The target is a bacterial protein of the RidA family: MAAPESAAAGQAPAEPAPAPPFRRFVRAGDFVFVSGQASVDEAGRLVPGTFEEQLRLSMENVRRVLAQAGLDLDHVVRTGCYVHDPADALEFNRLYREYFQAPLPARTTLTGCLTDDVRFEIDVVAYAGGEG

The starting binder is a nanobody (VHH) of 120 residues: QWQLVESGGGLVQAGGSLRLSCTASGFTISNNRLGWYRQTAGNEREWVALILVTGYPLYADSVKGRFTISRDNAKNTVYLQMNSLKPEDTAVYYCTALRYYSRSRSEPYWGQGTPVTVSS

Computed backbone of the complex, before any changes:
């Protein structure tokens, strides 16, 4: 692969934050466990915004991690959803339906569990069995 | 070789407009998150805009309403339309592409940067 290592290294952004003490995903048998994804950009920094803006980037980050495991949202069987402000509950459910359709994953929703600048986070468990 | 090449930078008067282009070679942009960052001397690189794989755009508060990110898959190019430019928009602008992805690597590609100067 003609990797851009040398060219990209000379043009890379500032040194990233230290690696966190968890993996992006873990595969255990047919299941893939994806760590919580928030509205974080390529430099590892939170992208501020409205609830919808943060949810949409968080969901793309979930899709990207799932793609690294060879999966997509259709494989998700469980979601852990973290909605900081309970007032966002109706908007959360409306947007959630854009990403998950029947058969729906099992879901837990917690509120009041993030920080003032992180409005949404999500983790998922995906199932690769029966993959065609 | 996978490359991103920015163009369209230059000198422009405050209140003016400029359109940055970033053309990918060696890969197609259709399955990439694309973005623009900018950097001033002595400061960290600052996020300006992202366009998600779905086409949904995100903007930094400082540019909302003035800048528009867009993509043209047929030309393999991402754009940043910058309107109502201010002297504080002066920076080197970098485009990025983040692949939606293979199992081996997930680091973004960065362009070489295109300087933009907004005179008062």
């Amino acid at each position: 692969m003609a990797a851009p290592e040398s060219a990209a290294a000379g043009q890379a952004p500032a040194e990233p934050a230290p690696a966190p003490p968890f993996r992006r995903f873990v595969r255990a048998g047919d299941f893939v466990f994806v760590s919580g994804q928030a509205s974080v950009d390529e430099a590892g920094r939170l992208v501020p915004g409205t609830f919808e803006e943060q949810l949409r980037l968080s969901m793309e980050n979930v899709r990207r991690v799932l793609a690294q495991a060879g999966l997509d949202l259709d494989h998700v069987v469980r979601t852990g959803c973290y909605v900081h402000d309970p007032a966002d509950a109706l908007e959360f459910n409306r947007l959630y339906r854009e990403y998950f359709q029947a058969p729906l994953p099992a879901r837990t929703t917690l509120t009041g569990c993030l920080t003032d600048d992180v409005r949404f986070e999500i983790d998922v468990v995906a199932y690769a069995g029966g993959e065609g | 070789q996978w490359q991103l090449v920015e163009s369209g930078g230059g000198l422009v008067q405050a209140g003016g407009s400029l359109r940055l282009s970033c053309t990918a070679s060696g890969f197609t942009i259709s399955n990439n998150r694309l973005g623009w960052y900018r950097q001033t001397a002595g400061n960290e690189r600052e996020w300006v805009a992202l366009i998600l794989v779905t086409g949904y755009p995100l903007y930094a508060d400082s540019v909302k309403g003035r800048f528009t990110i867009s993509r043209d898959n047929a030309k393999n190019t991402v754009y940043l339309q910058m309107n109502s430019l201010k002297p504080e928009d002066t920076a080197v602008y970098y485009c990025t592409a983040l692949r939606y992805y293979s199992r081996s690597r997930s680091e973004p590609y960065w362009g070489q940067g295109t300087p933009v100067t907004v005179s008062s």

Residues are numbered sequentially along each chain, not by an antibody convention. The structures and binding effects described here may be plausible, but all are computed and none is measured.

The site combines a helical surface with neighboring loops, and it is rich in charge. The target's helical residues run from E52 to Q68, with the acids E53 and E60 and the bases R56, R63 and R64 near the hydrophobic L57. A target loop supplies D41, E42, R45, V47 and P48. In the starting design, which is the first template, the binder's CDR1 reaches between loop and helix, CDR2 lies along the early part of the helix, and CDR3 covers mainly the later part. Framework residues contact both the loop and the helix.

After P108Y, the binder is predicted to hold the target far more loosely than the template does. P108, in CDR3, rests against target E42, whereas the tyrosine variant has no reliably placed complex. Proline is compact and restrains the backbone, so its replacement may both crowd the target loop and relax CDR3. The proline stays.

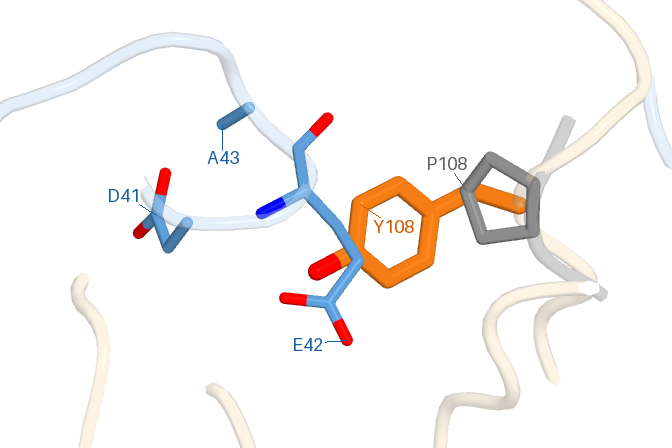
P108Y laid onto the template's pose, with the old side chain in gray, the new one in orange, and target D41, E42 and A43 in blue. The close-ups each come from a single predicted structure, whose polar contacts are dashed; only those that persist from model to model count as bonds in the text.

Y100N is likely an improvement. In the template this CDR3 tyrosine lies against target R63, R64 and A67, while the asparagine meets target E60 and R64. Its neighbors also find new partners: binder Y101 contacts target R63, binder R103 reaches target G70, and binder R105 comes near the like charge of target R24. A small polar amide may suit this charged stretch of helix and leave room for the next residue's ring. The Y100N design becomes the template.

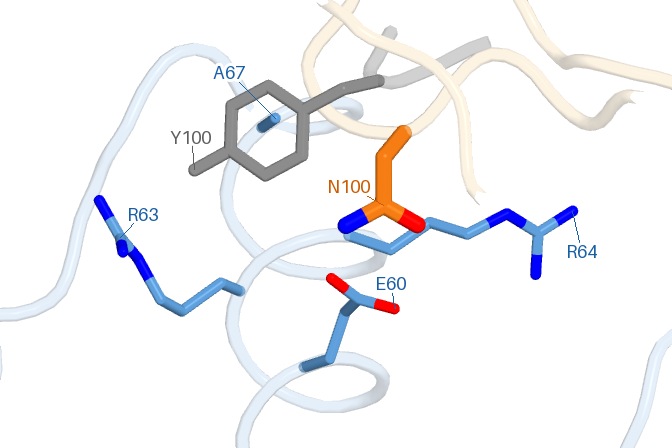
Y100N beside target E60, R63, R64 and A67.

Against the template, R33E is computed to be far weaker. R33, in CDR1, forms salt bridges with target E42 and E60, hydrogen-bonds to target N61 and leans on target L57, tying the loop to the helix. With glutamate, no dependable binding mode emerges. The probable cause is that a negative charge now sits between acids that a positive one had joined, and the mutation is dropped.

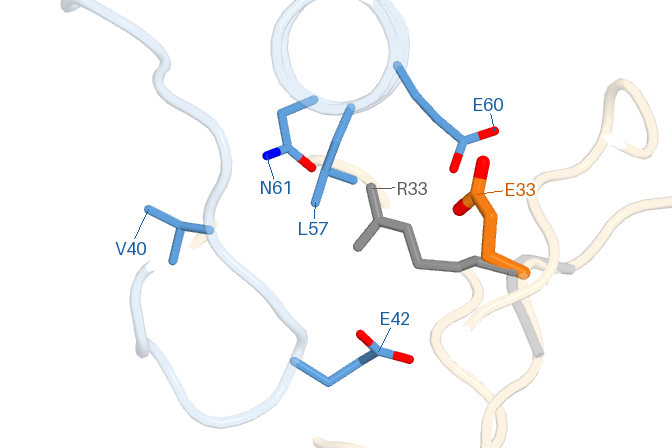
R33E laid onto the template's pose, among target V40, E42, L57, E60 and N61.

With P108H, the binder's modelled grip is much looser than the template's. The proline's contact with target E42 gives way to an uncertain placement of the binder. Histidine is smaller than tyrosine and might be expected to suit a nearby acid, yet it too fares badly. This suggests that the position depends on proline's compactness or rigidity, and P108 is kept.

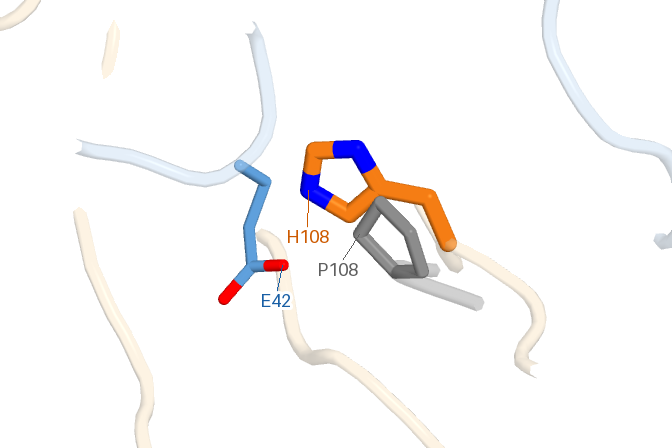
P108H next to target E42.

R103G is likely a large setback. Binder R103, in CDR3, touches target G70 just past the helix, and without it the complex cannot be modelled with confidence. Glycine removes the side chain that makes this contact and also frees the backbone, either of which could unsettle CDR3. The template is unchanged.

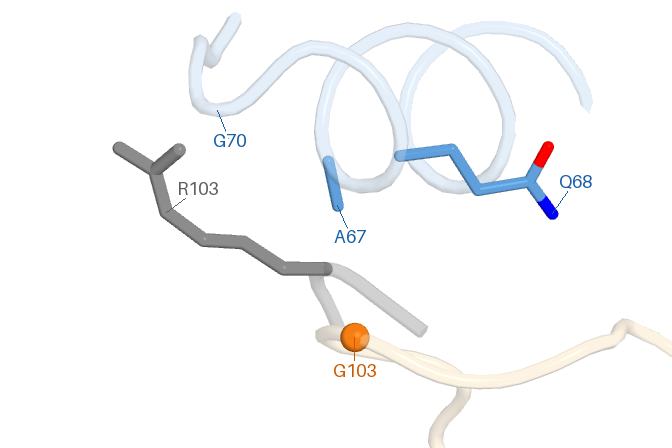
R103G laid onto the template's pose, near target A67, Q68 and G70.

Compared with the template, R105S is predicted to be about equivalent. The CDR3 arginine sits close to target R24, a potentially repulsive pairing, while serine only grazes target R24 and Q68. Removing the like charge brings no evident benefit here, perhaps because flexible arginines at the edge of an interface can avoid each other at little cost. The mutation is not adopted.

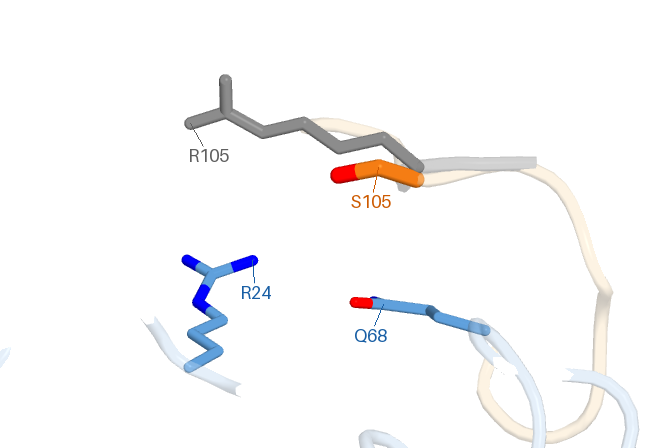
R105S with target R24 and Q68.

After R33M, the binder is expected to hold on far more loosely than the template does. Methionine is long enough that it might keep arginine's contact with target L57, but it cannot form the salt bridges to target E42 and E60, and it is a poor hydrogen-bond partner for target N61. The variant finds no convincing orientation. Avoiding repulsion thus seems insufficient without arginine's polar interactions, and R33 stays.

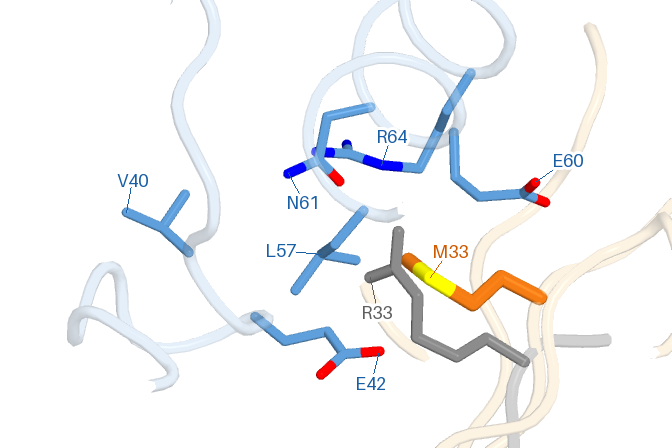
R33M among target V40, E42, L57, E60, N61 and R64.

Y101V is predicted to be a severe setback. The binder's tyrosine lies against target R63, and the valine variant has no well-defined position on the target. An aromatic ring offers a broad face to an arginine side chain, which the short, branched valine probably cannot reach or cover. The template keeps Y101.

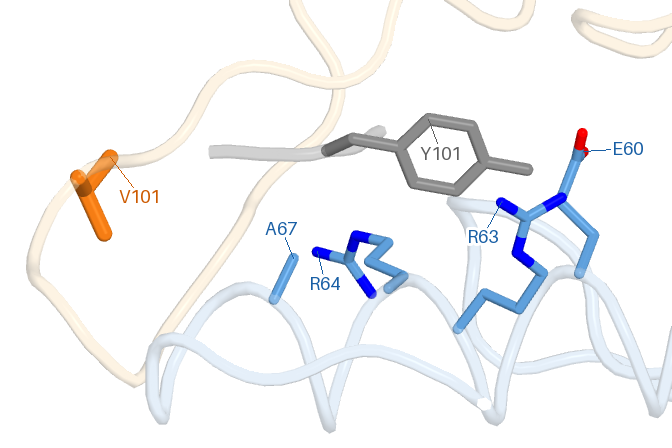
Y101V laid onto the template's pose, beside target E60, R63, R64 and A67.

Set against the template, R99D is computed to be stronger. Both the old and the new CDR3 residue only brush target R64, so direct contacts do not explain the gain. Elsewhere, binder E44 settles against target R45, and binder R105 is no longer near target R24. The charge reversal may help an arginine-rich CDR3 approach the basic part of the helix, or it may alter the loop's shape. The template is now R99D/Y100N.

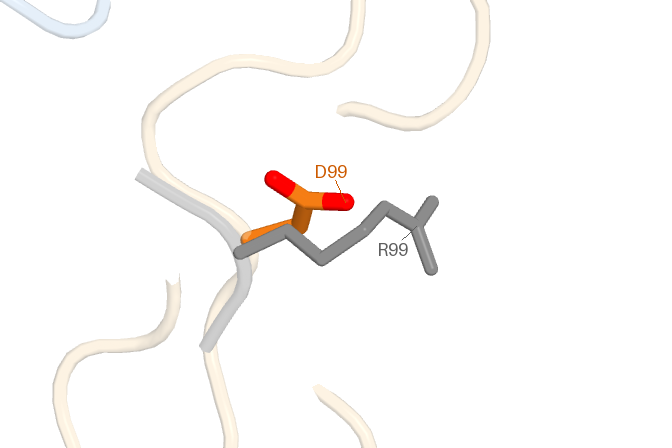
R99D, with no target residue close enough to be drawn.

When R105S is made in this new background, the binder is predicted to hold on more tightly than the template does. Here the arginine has no stable contact with the target. Serine lightly touches target Q68, and binder W47 loses its contact with target P48, changes that hardly account for the gain. Since the same mutation is neutral without D99, its value appears to depend on the charge or conformation of the surrounding loop. R99D/Y100N/R105S becomes the template.

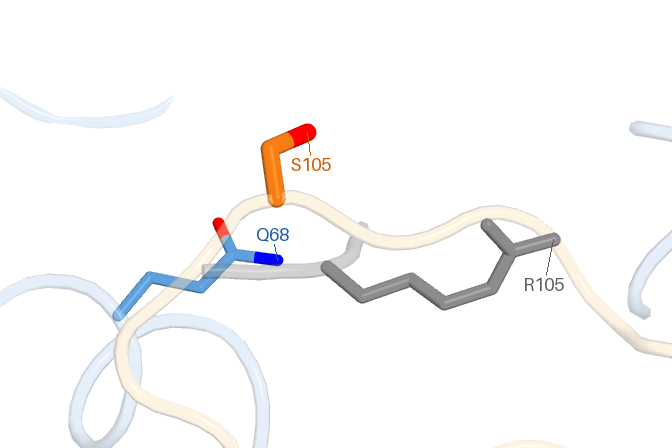
R105S near target Q68.

D99K is likely a major setback. The binder's aspartate makes only glancing contact with target R64, yet with lysine the binding mode becomes uncertain. Arginine and lysine have now each fared worse than aspartate at this position, which supports an electrostatic preference acting without close contact. D99 is retained.

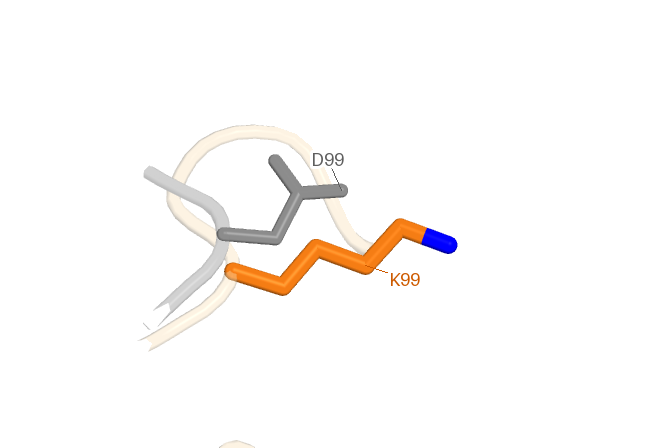
D99K, with no target residue near enough to appear.

Relative to the template, V53Y is modelled as far weaker. In CDR2, both residues lie against target E60 and make a backbone hydrogen bond with it. The tyrosine also reaches target R63, and binder D99 gains a backbone hydrogen bond with target R64, but binder Y101 loses its contact with target R63. The new ring may be displacing a more useful one, so added contacts need not mean a better interface. The valine stays.

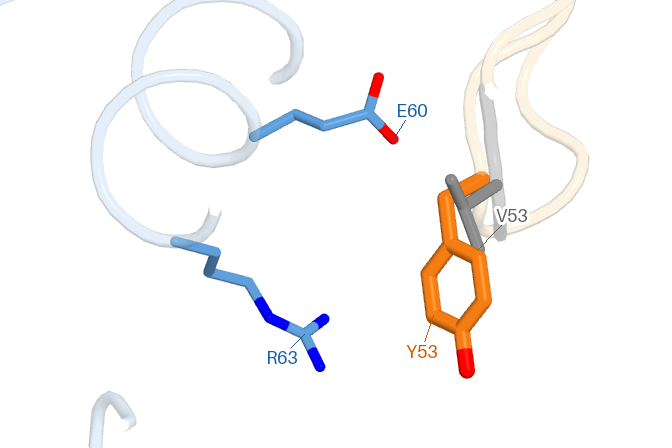
V53Y with target E60 and R63, the old binder laid onto the new pose.

After Y56E, the predicted hold on the target is much looser than the template's. This CDR2 tyrosine spreads across target E52, E53 and R56, while the glutamate variant cannot be placed with any certainty. Glutamate could in principle pair with target R56, but it gives up the ring's surface and brings a negative charge toward the neighboring acids. These costs probably dominate, and Y56 is kept.

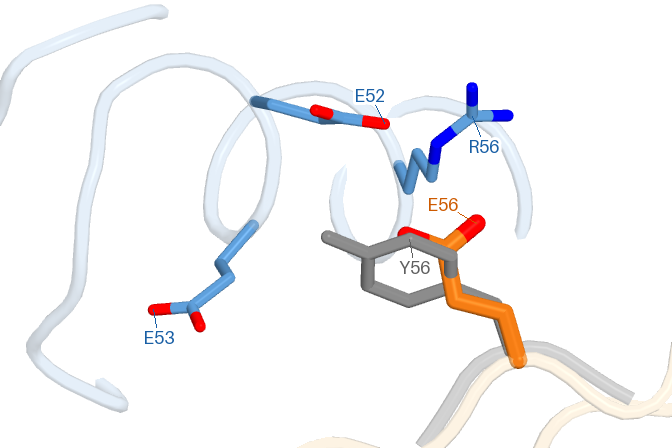
Y56E laid onto the template's pose, against target E52, E53 and R56.

L50Y is likely a wash. The CDR2 leucine only skims target D41, E42 and L57, whereas tyrosine makes firmer contact with target D41. Meanwhile, binder Y101 again parts from target R63. The position seems to have room for a ring, with the local gain perhaps offset by the loss in CDR3. The mutation is not carried forward.

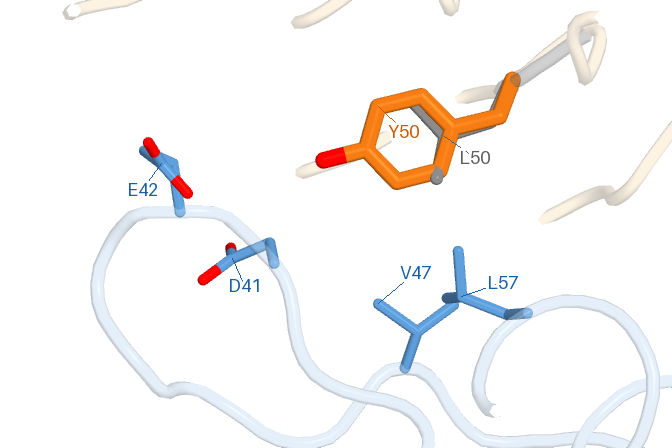
L50Y with target D41, E42, V47 and L57, the old binder laid onto the new pose.

Against the template, R103V is predicted to be weaker. Where arginine rests on target G70, valine makes only faint contact with target A67, Q68 and G70, and the binder shifts on the site. The penalty is milder than that of glycine in the earlier template. Both results fit the idea that a long side chain helps seat CDR3 at the end of the helix, and R103 remains.

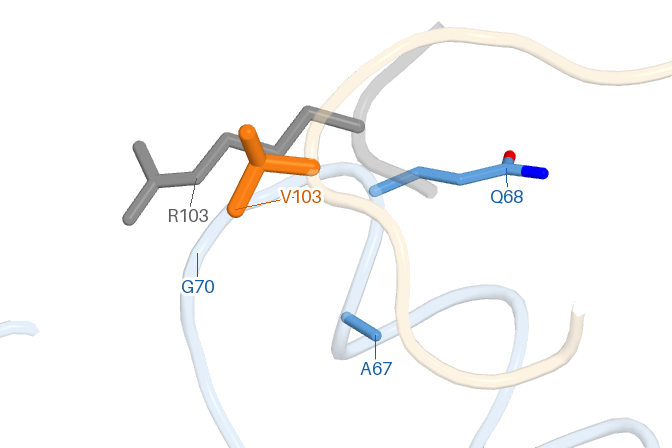
R103V with target A67, Q68 and G70, the old binder laid onto the new pose.

With R33H, the binder is computed to hold on far more loosely than the template does. No trustworthy arrangement replaces arginine's network with target E42, L57, E60 and N61. Histidine can form hydrogen bonds, but it is shorter and mostly uncharged at neutral pH. Taken with glutamate and methionine, it suggests a need for reach and positive charge together, and the template stands.

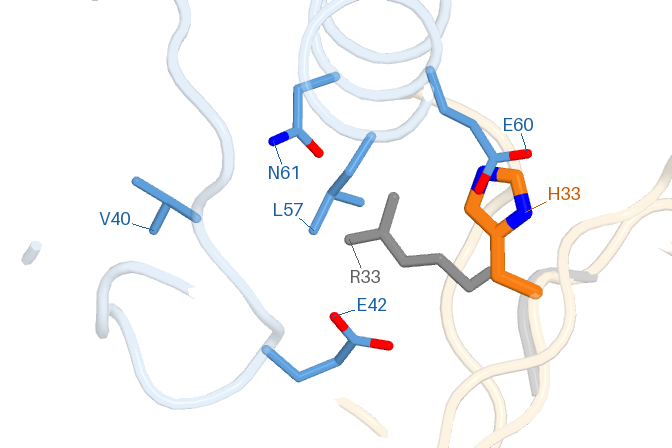
R33H laid onto the template's pose, among target V40, E42, L57, E60 and N61.

The best design overall is R99D/Y100N/R105S, which has a confidently modelled interface and is predicted to bind far better than the starting nanobody: QWQLVESGGGLVQAGGSLRLSCTASGFTISNNRLGWYRQTAGNEREWVALILVTGYPLYADSVKGRFTISRDNAKNTVYLQMNSLKPEDTAVYYCTALDNYSRSSSEPYWGQGTPVTVSS

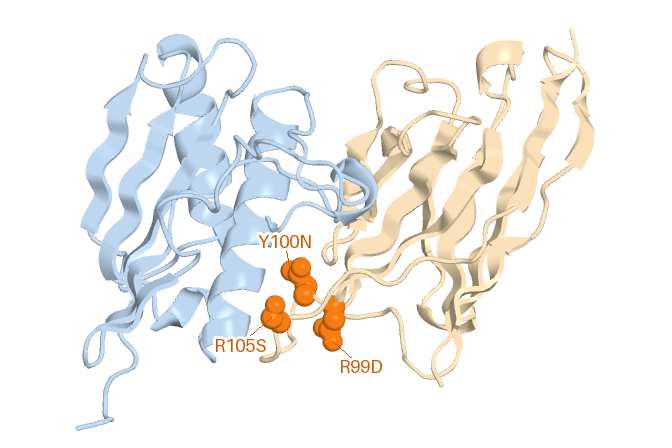
The whole final complex, with the target in pale blue, the binder in pale orange, and the side chains of R99D/Y100N/R105S as orange spheres.

The predictions favor a binder with arginine at position 33, bridging target E42 and E60, and with tyrosines at 56 and 101, lying against target R56 and R63 respectively. They also favor compact residues in V53 and P108, and the long side chain of R103 near target G70. Binder L52 and L58 cover target L57, while framework Y37, E44, W47 and K64 meet target D41, R45, V47 and E53 respectively, although none of these binder residues is tested by mutation.

The predicted gains all come from small polar or acidic residues in CDR3: asparagine at 100, aspartate at 99 and, once that aspartate is present, serine at 105. Binder position 50 accepts either leucine or tyrosine. The changes to avoid in the binder are replacing R33, putting a positive charge at 99, introducing aromatic rings at 53 or 108, and shortening the side chains at 56, 101 or 103.